# Editing a minibinder against a TrmH family RNA methyltransferase

The target is a bacterial RNA methyltransferase of the TrmH family, possibly just one domain of it.

Target sequence: MTPQGFFAIIEKPHYDISKAQQVLLIDRVQDPGNLGTLIRTADAAGMDAVIMEKGTTDPYQDKVLRASQGSVFHLPVMTQDLDTFITQ

The site comprises a target strand running from Gln22 to Asp27, a helix bearing Asn34 to Ala45, and a second helix bearing Asp83 and Ile86. An 89-residue minibinder pairs its second strand with that strand and sets its helices against the surrounding surface.

Starting binder: SRRRILEAVEELRRRAPERVAAAAPDGEVDSAEYQQVLDFFDRAIERRAERVRRTGSPRDRRKLRDLREGREAAADAVRQGGLIIILPR

Predicted starting complex, target first:
Amino acid sequence: MTPQGFFAIIEKPHYDISKAQQVLLIDRVQDPGNLGTLIRTADAAGMDAVIMEKGTTDPYQDKVLRASQGSVFHLPVMTQDLDTFITQ
Amino acid sequence: SRRRILEAVEELRRRAPERVAAAAPDGEVDSAEYQQVLDFFDRAIERRAERVRRTGSPRDRRKLRDLREGREAAADAVRQGGLIIILPR
Repeated sequence: MTPQGFFAIIEKPHYDISKAQQVLLIDRVQDPGNLGTLIRTADAAGMDAVIMEKGTTDPYQDKVLRASQGSVFHLPVMTQDLDTFITQ
Repeated sequence: SRRRILEAVEELRRRAPERVAAAAPDGEVDSAEYQQVLDFFDRAIERRAERVRRTGSPRDRRKLRDLREGREAAADAVRQGGLIIILPR
């Protein structure tokens, strides 16, 4: 038993993006620093969501979370098929 | 309108591998869609800079810094073969 072990089960946020007006779409961005900065910038610009294609680096990895400076929790950041999202 | 955006995304996806291989020495990206992304950030930067001049608030200064860094990150990402699109209303 690890005496320092602490885990909180945090349910993934449920996002209603049906009213999103301005969205940042991302595909093939592999550098976690660039991805985190883009997410932070989308938040600063007042965008409604960031949608990424499969194969982009994980937005919830530690380096992306640090580079986004918490913005990943301020607006919807999701991985979806971009073609499908655009046609909805 | 969404169909036109989808067609543009598919065209940019086809070109992105060529852009990585053919990146210009000056780093310029020849795409109207990419230029639209840069113009969006430039306008957002200008609006936030004006707000900073008016308010002087630390929050507004931080957002301005984020926007400037984001513009640079977007340009760098595109040069590395990434695709960035701003979906308008």

All structures and outcomes here come from computation, not from laboratory measurement. Each candidate edits the working design, the best binder so far, and is compared with it.

## Glu10Tyr

Glu10, in the binder's first helix, sits near the like-charged target Asp83. The binder bearing Glu10Tyr is predicted to perform like the working design, which stays. Tyr10 finds no lasting partner, and the helix loses some contact with target Asp83 and Ile86 while gaining contacts elsewhere. Any relief of repulsion may be offset by this rearrangement.

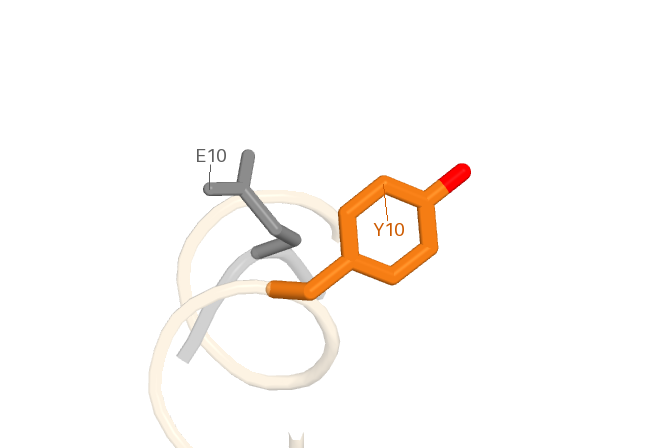
Glu10Tyr, with the old side chain in gray and the new in orange; target residues, blue in these close-ups, are too distant to appear. Dashes in these pictures mark polar contacts in a single prediction; a bond that most other predictions lack is treated as absent in the text.

## Ser31Arg + Ala74Ile

Ser31, in the binder's second helix, has no regular target contact; Ala74, in the third, grazes target Leu38. What this pair does, in the prediction, is leave binding about as it was, so it is dropped. Arg31 stays unpartnered and Ile74 still only grazes Leu38, so the added bulk apparently buys little. The first helix rearranges, with binder Arg4 forming a salt bridge to target Asp83.

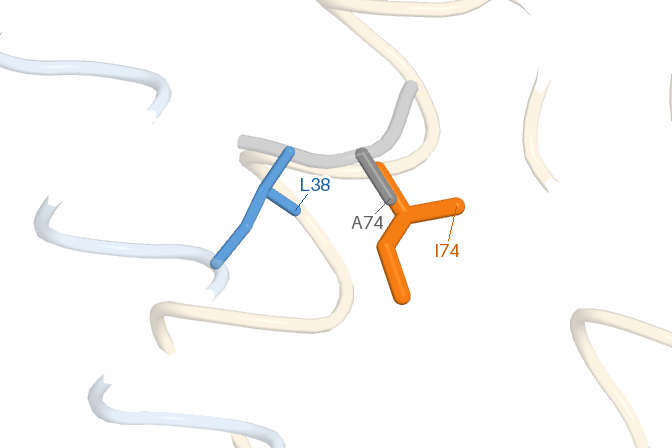
Ala74Ile beside target Leu38.

## Ala73Trp + Arg89Asp

Ala73, in the binder's third helix, rests against target Asn34 and Thr37. The terminal Arg89 shares a backbone hydrogen bond with target Gln21. The model says these edits weaken the interface, and they are discarded. Trp73 reaches target Phe7, Asn34 and Leu38, but the binder shifts and Asp89 loses hold of Gln21. Either a ring too large for the alanine's place or the loosened tail could be responsible.

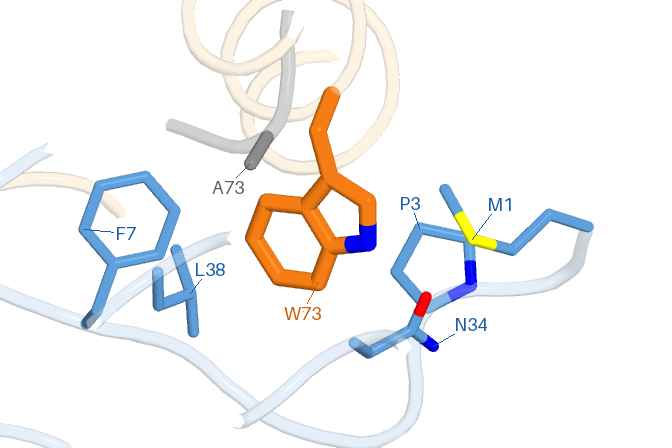
Ala73Trp with target Phe7, Asn34 and Leu38.

## Ala77Pro + Gln80Met

Late in the binder's third helix, Ala77 touches target Val29, while Gln80 brushes target Asp31 and Asn34. Following these edits, the modelled complex is about equally stable, and the working design stands. The binder repositions: Pro77 leaves Val29, while Met80 lies against target Val29, Asn34 and Leu38. Methionine's flexible, nonpolar chain may make up for proline, which tends to disturb helices.

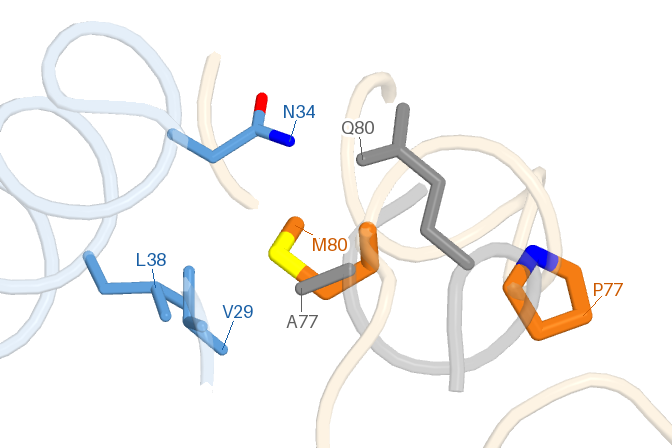
Ala77Pro + Gln80Met near target Val29, Asn34 and Leu38.

## Ile5Val

Ile5, in the binder's first helix, leans on target Ile86. For the Ile5Val variant, predicted affinity holds steady, so isoleucine stays. Valine keeps the same hydrophobic contact, suggesting that the extra carbon contributes little.

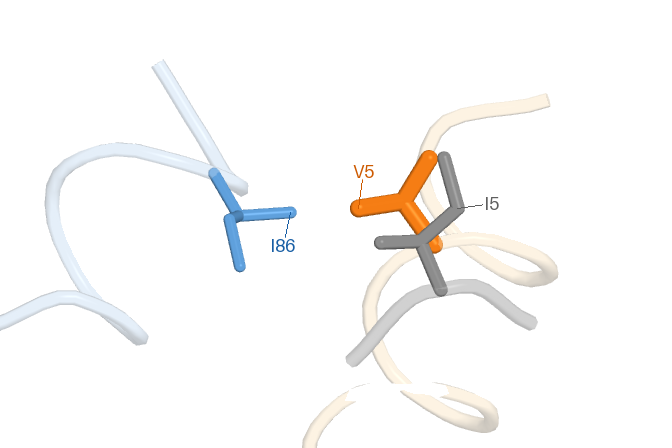
Ile5Val against target Ile86.

## Leu83Tyr

Leu83, in the binder's second strand, lies against target Asp27 and shares a backbone hydrogen bond with it. The binder bearing Leu83Tyr underperforms the working design in the prediction and is set aside. Tyrosine preserves both interactions, but binder Arg13 loses its salt bridge to Asp27. The larger ring may disturb that neighboring charge pair.

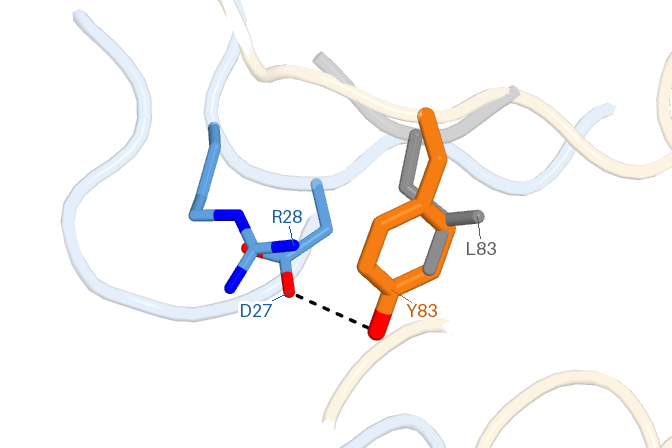
Leu83Tyr beside target Asp27 and Arg28.

## Leu6Met + Gly70Gln

Leu6, in the binder's first helix, contacts target Asp83, Ile86 and Thr87. Gly70, in the third, makes a backbone hydrogen bond to target Thr41. The computed effect of this pair is to reduce binding sharply, and it is rejected. No reliable placement of the binder emerges. Glycine lets helices approach closely, so glutamine may obstruct that approach, although the methionine's share is unknown.

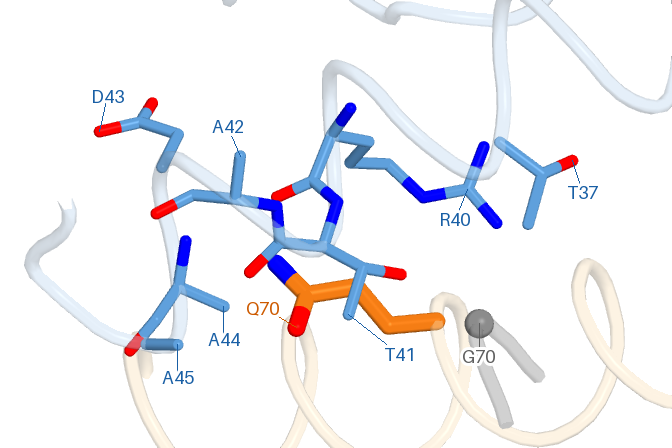
Gly70Gln overlaid on the working design's complex, near target Thr37, Arg40, Thr41 and Ala44.

## Ala77Asp + Leu87Ile

Binder Ala77 touches target Val29. Leu87, in the binder's second strand, pairs its backbone with target Val23 and nestles against Val23 and Leu25. The model says these edits greatly weaken the interface, so neither is kept. The binder's position becomes too uncertain to assign contacts. A charge beside nonpolar Val29 could be costly, as could isoleucine's branching close to the backbone; this candidate cannot separate the two.

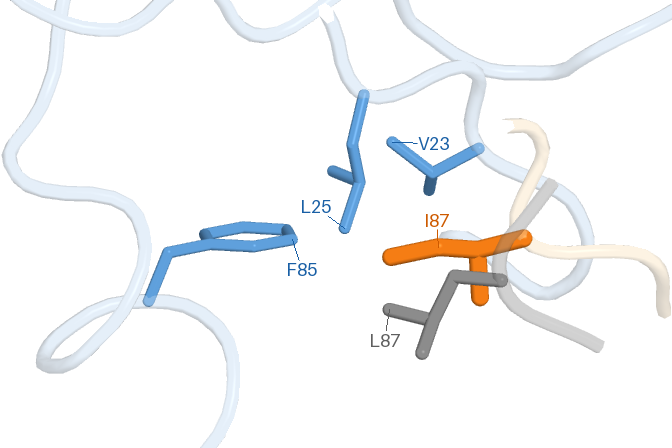
Leu87Ile overlaid on the working design's complex, with target Val23, Leu25 and Phe85.

## Leu67Val + Ile85Tyr

Leu67, in the binder's third helix, covers target Ala44 and Ala45. Ile85, in its second strand, meets target Leu25 through both backbone and side chain. Following these edits, the complex is predicted to be less stable, and the working design is unchanged. Tyr85 retains the Leu25 interactions, whereas Val67 leaves the alanines and only skims target Thr41. Lost hydrophobic cover is a plausible cause, though tyrosine may contribute.

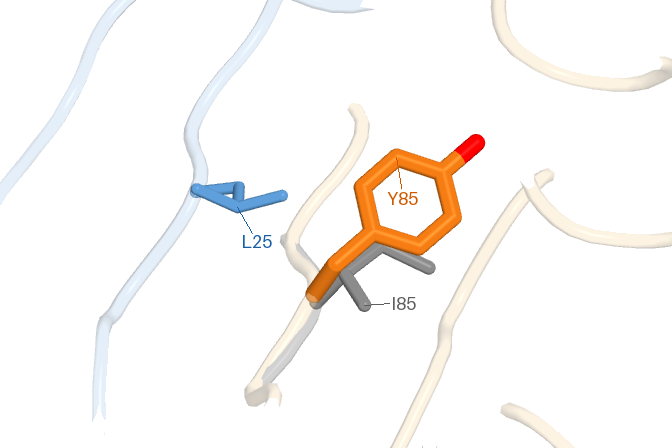
Ile85Tyr beside target Leu25.

## Ala16Thr + Gln80Asp

Ala16, in a binder loop, lightly touches target Arg28, and binder Gln80 brushes target Asp31 and Asn34. For this variant, computed affinity is essentially unchanged, and the edits are dropped. Thr16 has no steady partner and Asp80 just reaches Asn34. Binder Asp76 loses its hydrogen bond to Asn34 but also escapes the like-charged Asp31, changes that may cancel.

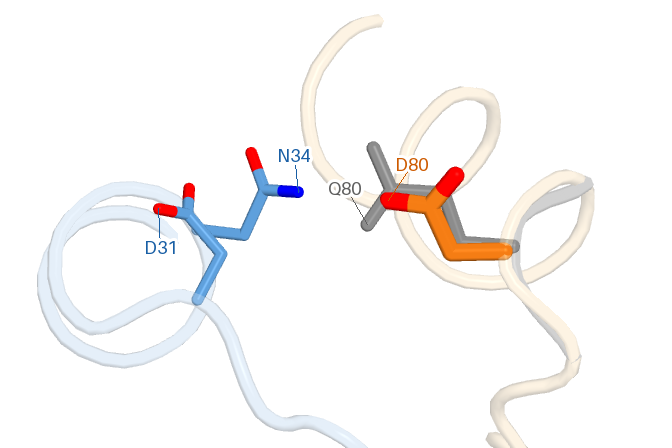
Gln80Asp near target Asp31 and Asn34.

## Gly70Glu

Here binder Gly70, whose backbone bonds to target Thr41, changes alone. The binder bearing Gly70Glu is predicted to fall far short of the working design and is rejected. The model finds no dependable binding arrangement, so this single edit suffices to upset the predicted interface. There is probably no room between the helices for a long side chain, whether charged glutamate or the earlier neutral glutamine.

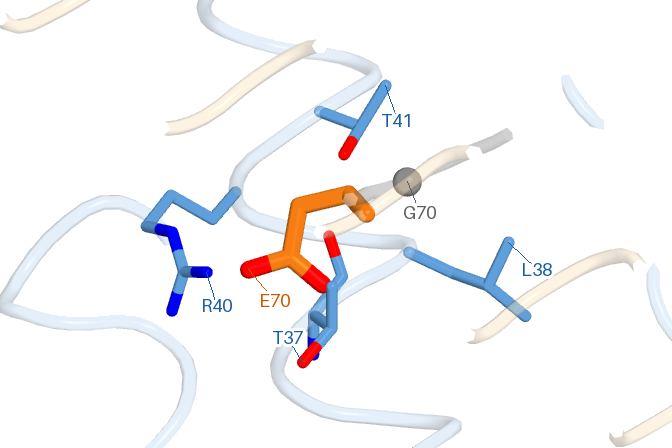
Gly70Glu overlaid on the working design's complex, with target Thr37, Leu38, Arg40 and Thr41.

## Arg2Tyr + Ala73Asp

Arg2, in the binder's first helix, touches target Ile86 and hydrogen-bonds to its backbone. Binder Ala73 rests against target Asn34 and Thr37. What these edits do, by prediction, is reduce binding, so they are discarded. The binder shifts, Tyr2 meets target Arg28, and Asp73 hydrogen-bonds to Thr37 but leaves Asn34. Both replacements of Ala73 accompany a shift and a decline, suggesting a preference for a small, uncharged residue, though neither is tested alone.

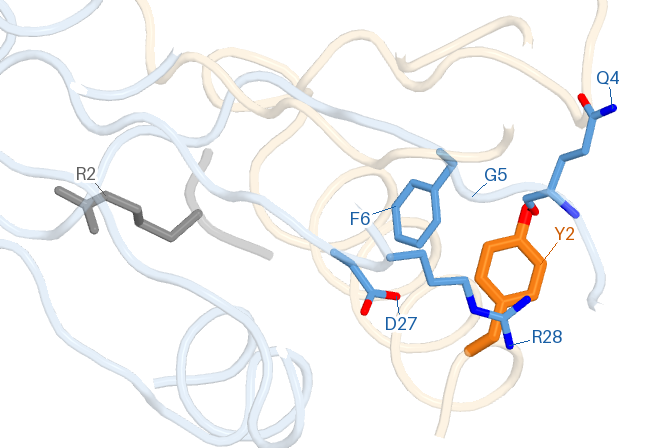
Arg2Tyr near target Phe6, Asp27 and Arg28.

## Glu69Gly + Ile85Phe

Glu69, in the binder's third helix, forms a salt bridge with target Arg40, and binder Ile85 lies along target Leu25. The model says this pair leaves the interface about as strong as before, and it is not adopted. Gly69 gives up the salt bridge, while Phe85 keeps the Leu25 interactions. Either the bridge is dispensable or phenylalanine compensates. An aromatic ring seems to fit at 85, pointing the earlier decline toward Leu67Val or tyrosine's hydroxyl.

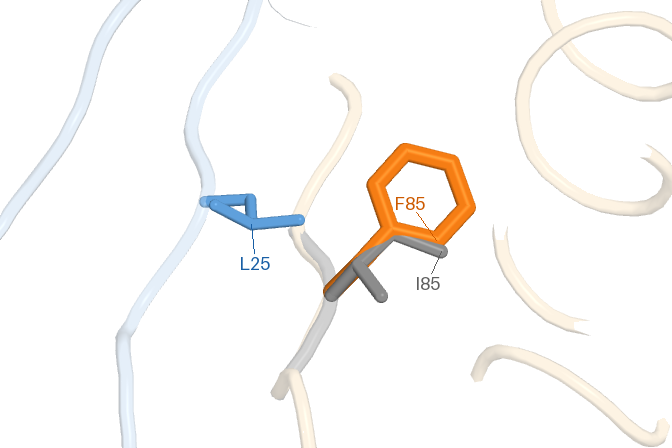
Ile85Phe against target Leu25.

## Glu18Asp

Glu18 occupies a binder loop with no lasting target contact. Following Glu18Asp, the modelled complex is more stable, and this candidate becomes the working design. Asp18 is also unpartnered. The first helix rearranges, giving up contacts with target Ile86 as binder Arg4 forms a salt bridge with target Asp83. A similar rearrangement brings no gain with Ser31Arg + Ala74Ile, so the contacts leave this improvement unexplained.

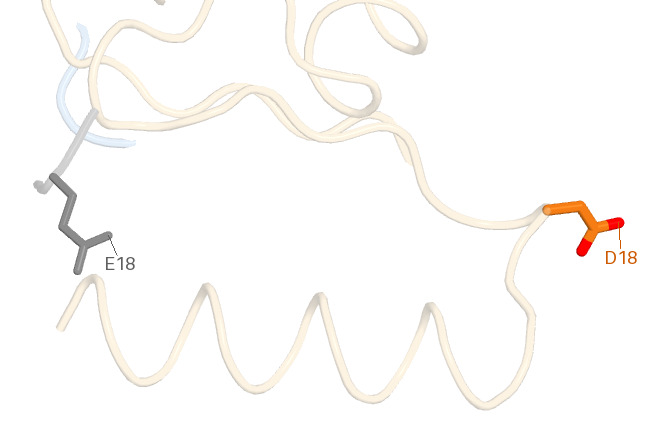
Glu18Asp, with no target residue near enough to draw.

## Arg47Ala + Pro88Ile

Arg47, in the binder's second helix, has no regular target partner; Pro88, ending its second strand, grazes target Gln21 and Gln22. For this variant, predicted affinity improves, and both edits join Glu18Asp in the working design. The contacts are essentially unchanged. Isoleucine suits strands better than proline, and alanine favors helices, so the binder's own structure may benefit, but neither edit can be credited alone.

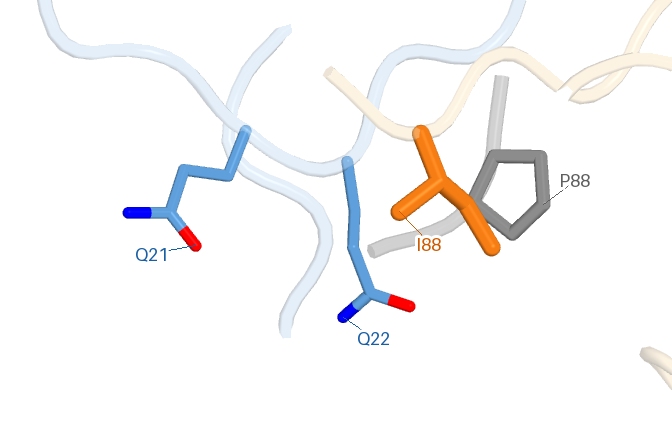
Pro88Ile beside target Gln21 and Gln22.

## Phe41His

Phe41, in the binder's second helix, presses against target Thr41. The binder bearing Phe41His is predicted to match the working design, and phenylalanine stays. The smaller, more polar ring only skims Thr41, while binder Ile84 gains contact with target Leu38. The phenylalanine contact may be minor, or its loss compensated.

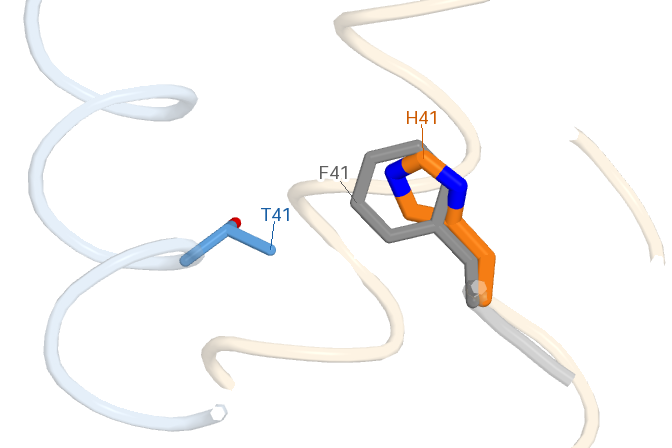
Phe41His near target Thr41.

## Gly70Leu + Arg89Ala

Binder Gly70 and Arg89 make backbone hydrogen bonds to target Thr41 and Gln21, respectively. The predicted effect of this pair is a large loss of binding, so the working design stands. Ala89 keeps its bond. Leu70 touches target Thr41 and Ala42 but loses the backbone bond, and binder Phe41 and Asp66 lose packing against target Thr41 and Arg40. Leucine probably wedges the helices apart, consistent with the other Gly70 replacements, although Ala89 may contribute.

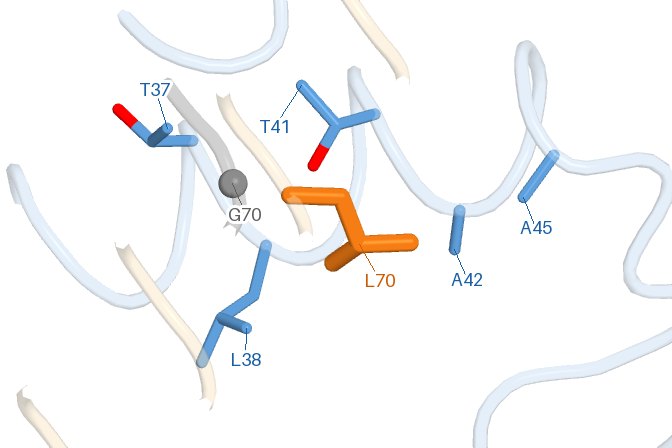
Gly70Leu among target Thr37, Leu38, Thr41, Ala42 and Ala45.

## The final design

The best design carries Glu18Asp + Arg47Ala + Pro88Ile. It is predicted to bind far better than the starting binder, with a confidently modelled interface.

Final binder: SRRRILEAVEELRRRAPDRVAAAAPDGEVDSAEYQQVLDFFDRAIEARAERVRRTGSPRDRRKLRDLREGREAAADAVRQGGLIIILIR

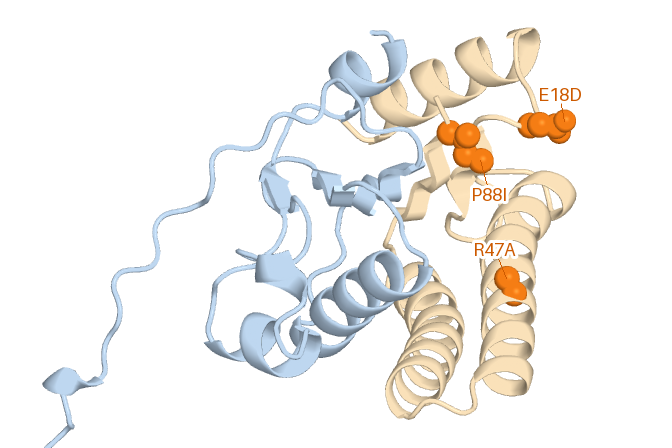
The final complex, with the target in pale blue, the binder in pale orange and the edited side chains as orange spheres.

## What this target wants from a binder

The predictions favor a binder strand whose residues 83, 85 and 87 pair their backbones with target Asp27, Leu25 and Val23. Hydrophobic side chains suit it: leucine rather than tyrosine at 83, isoleucine or possibly phenylalanine at 85, and leucine as the safer choice at 87.

They also favor a third helix held close to the target. The clearest requirement is binder Gly70 opposite target Thr41. Less certainly, the binder benefits from small Ala73, from Leu67 covering target Ala44 and Ala45, and from avoiding a negative charge at 77. Binder Asp66 and Glu69 complement target Arg40, though Glu69 may be expendable.

The binder's first helix, which ends up against target Asp27, Asp83 and Ile86, appears more adaptable. The favored Asp18 and the Ala47 and Ile88 pair have little or no target contact, so peripheral positions deserve attention. Above all, the predictions argue against adding bulk where the helices meet most closely.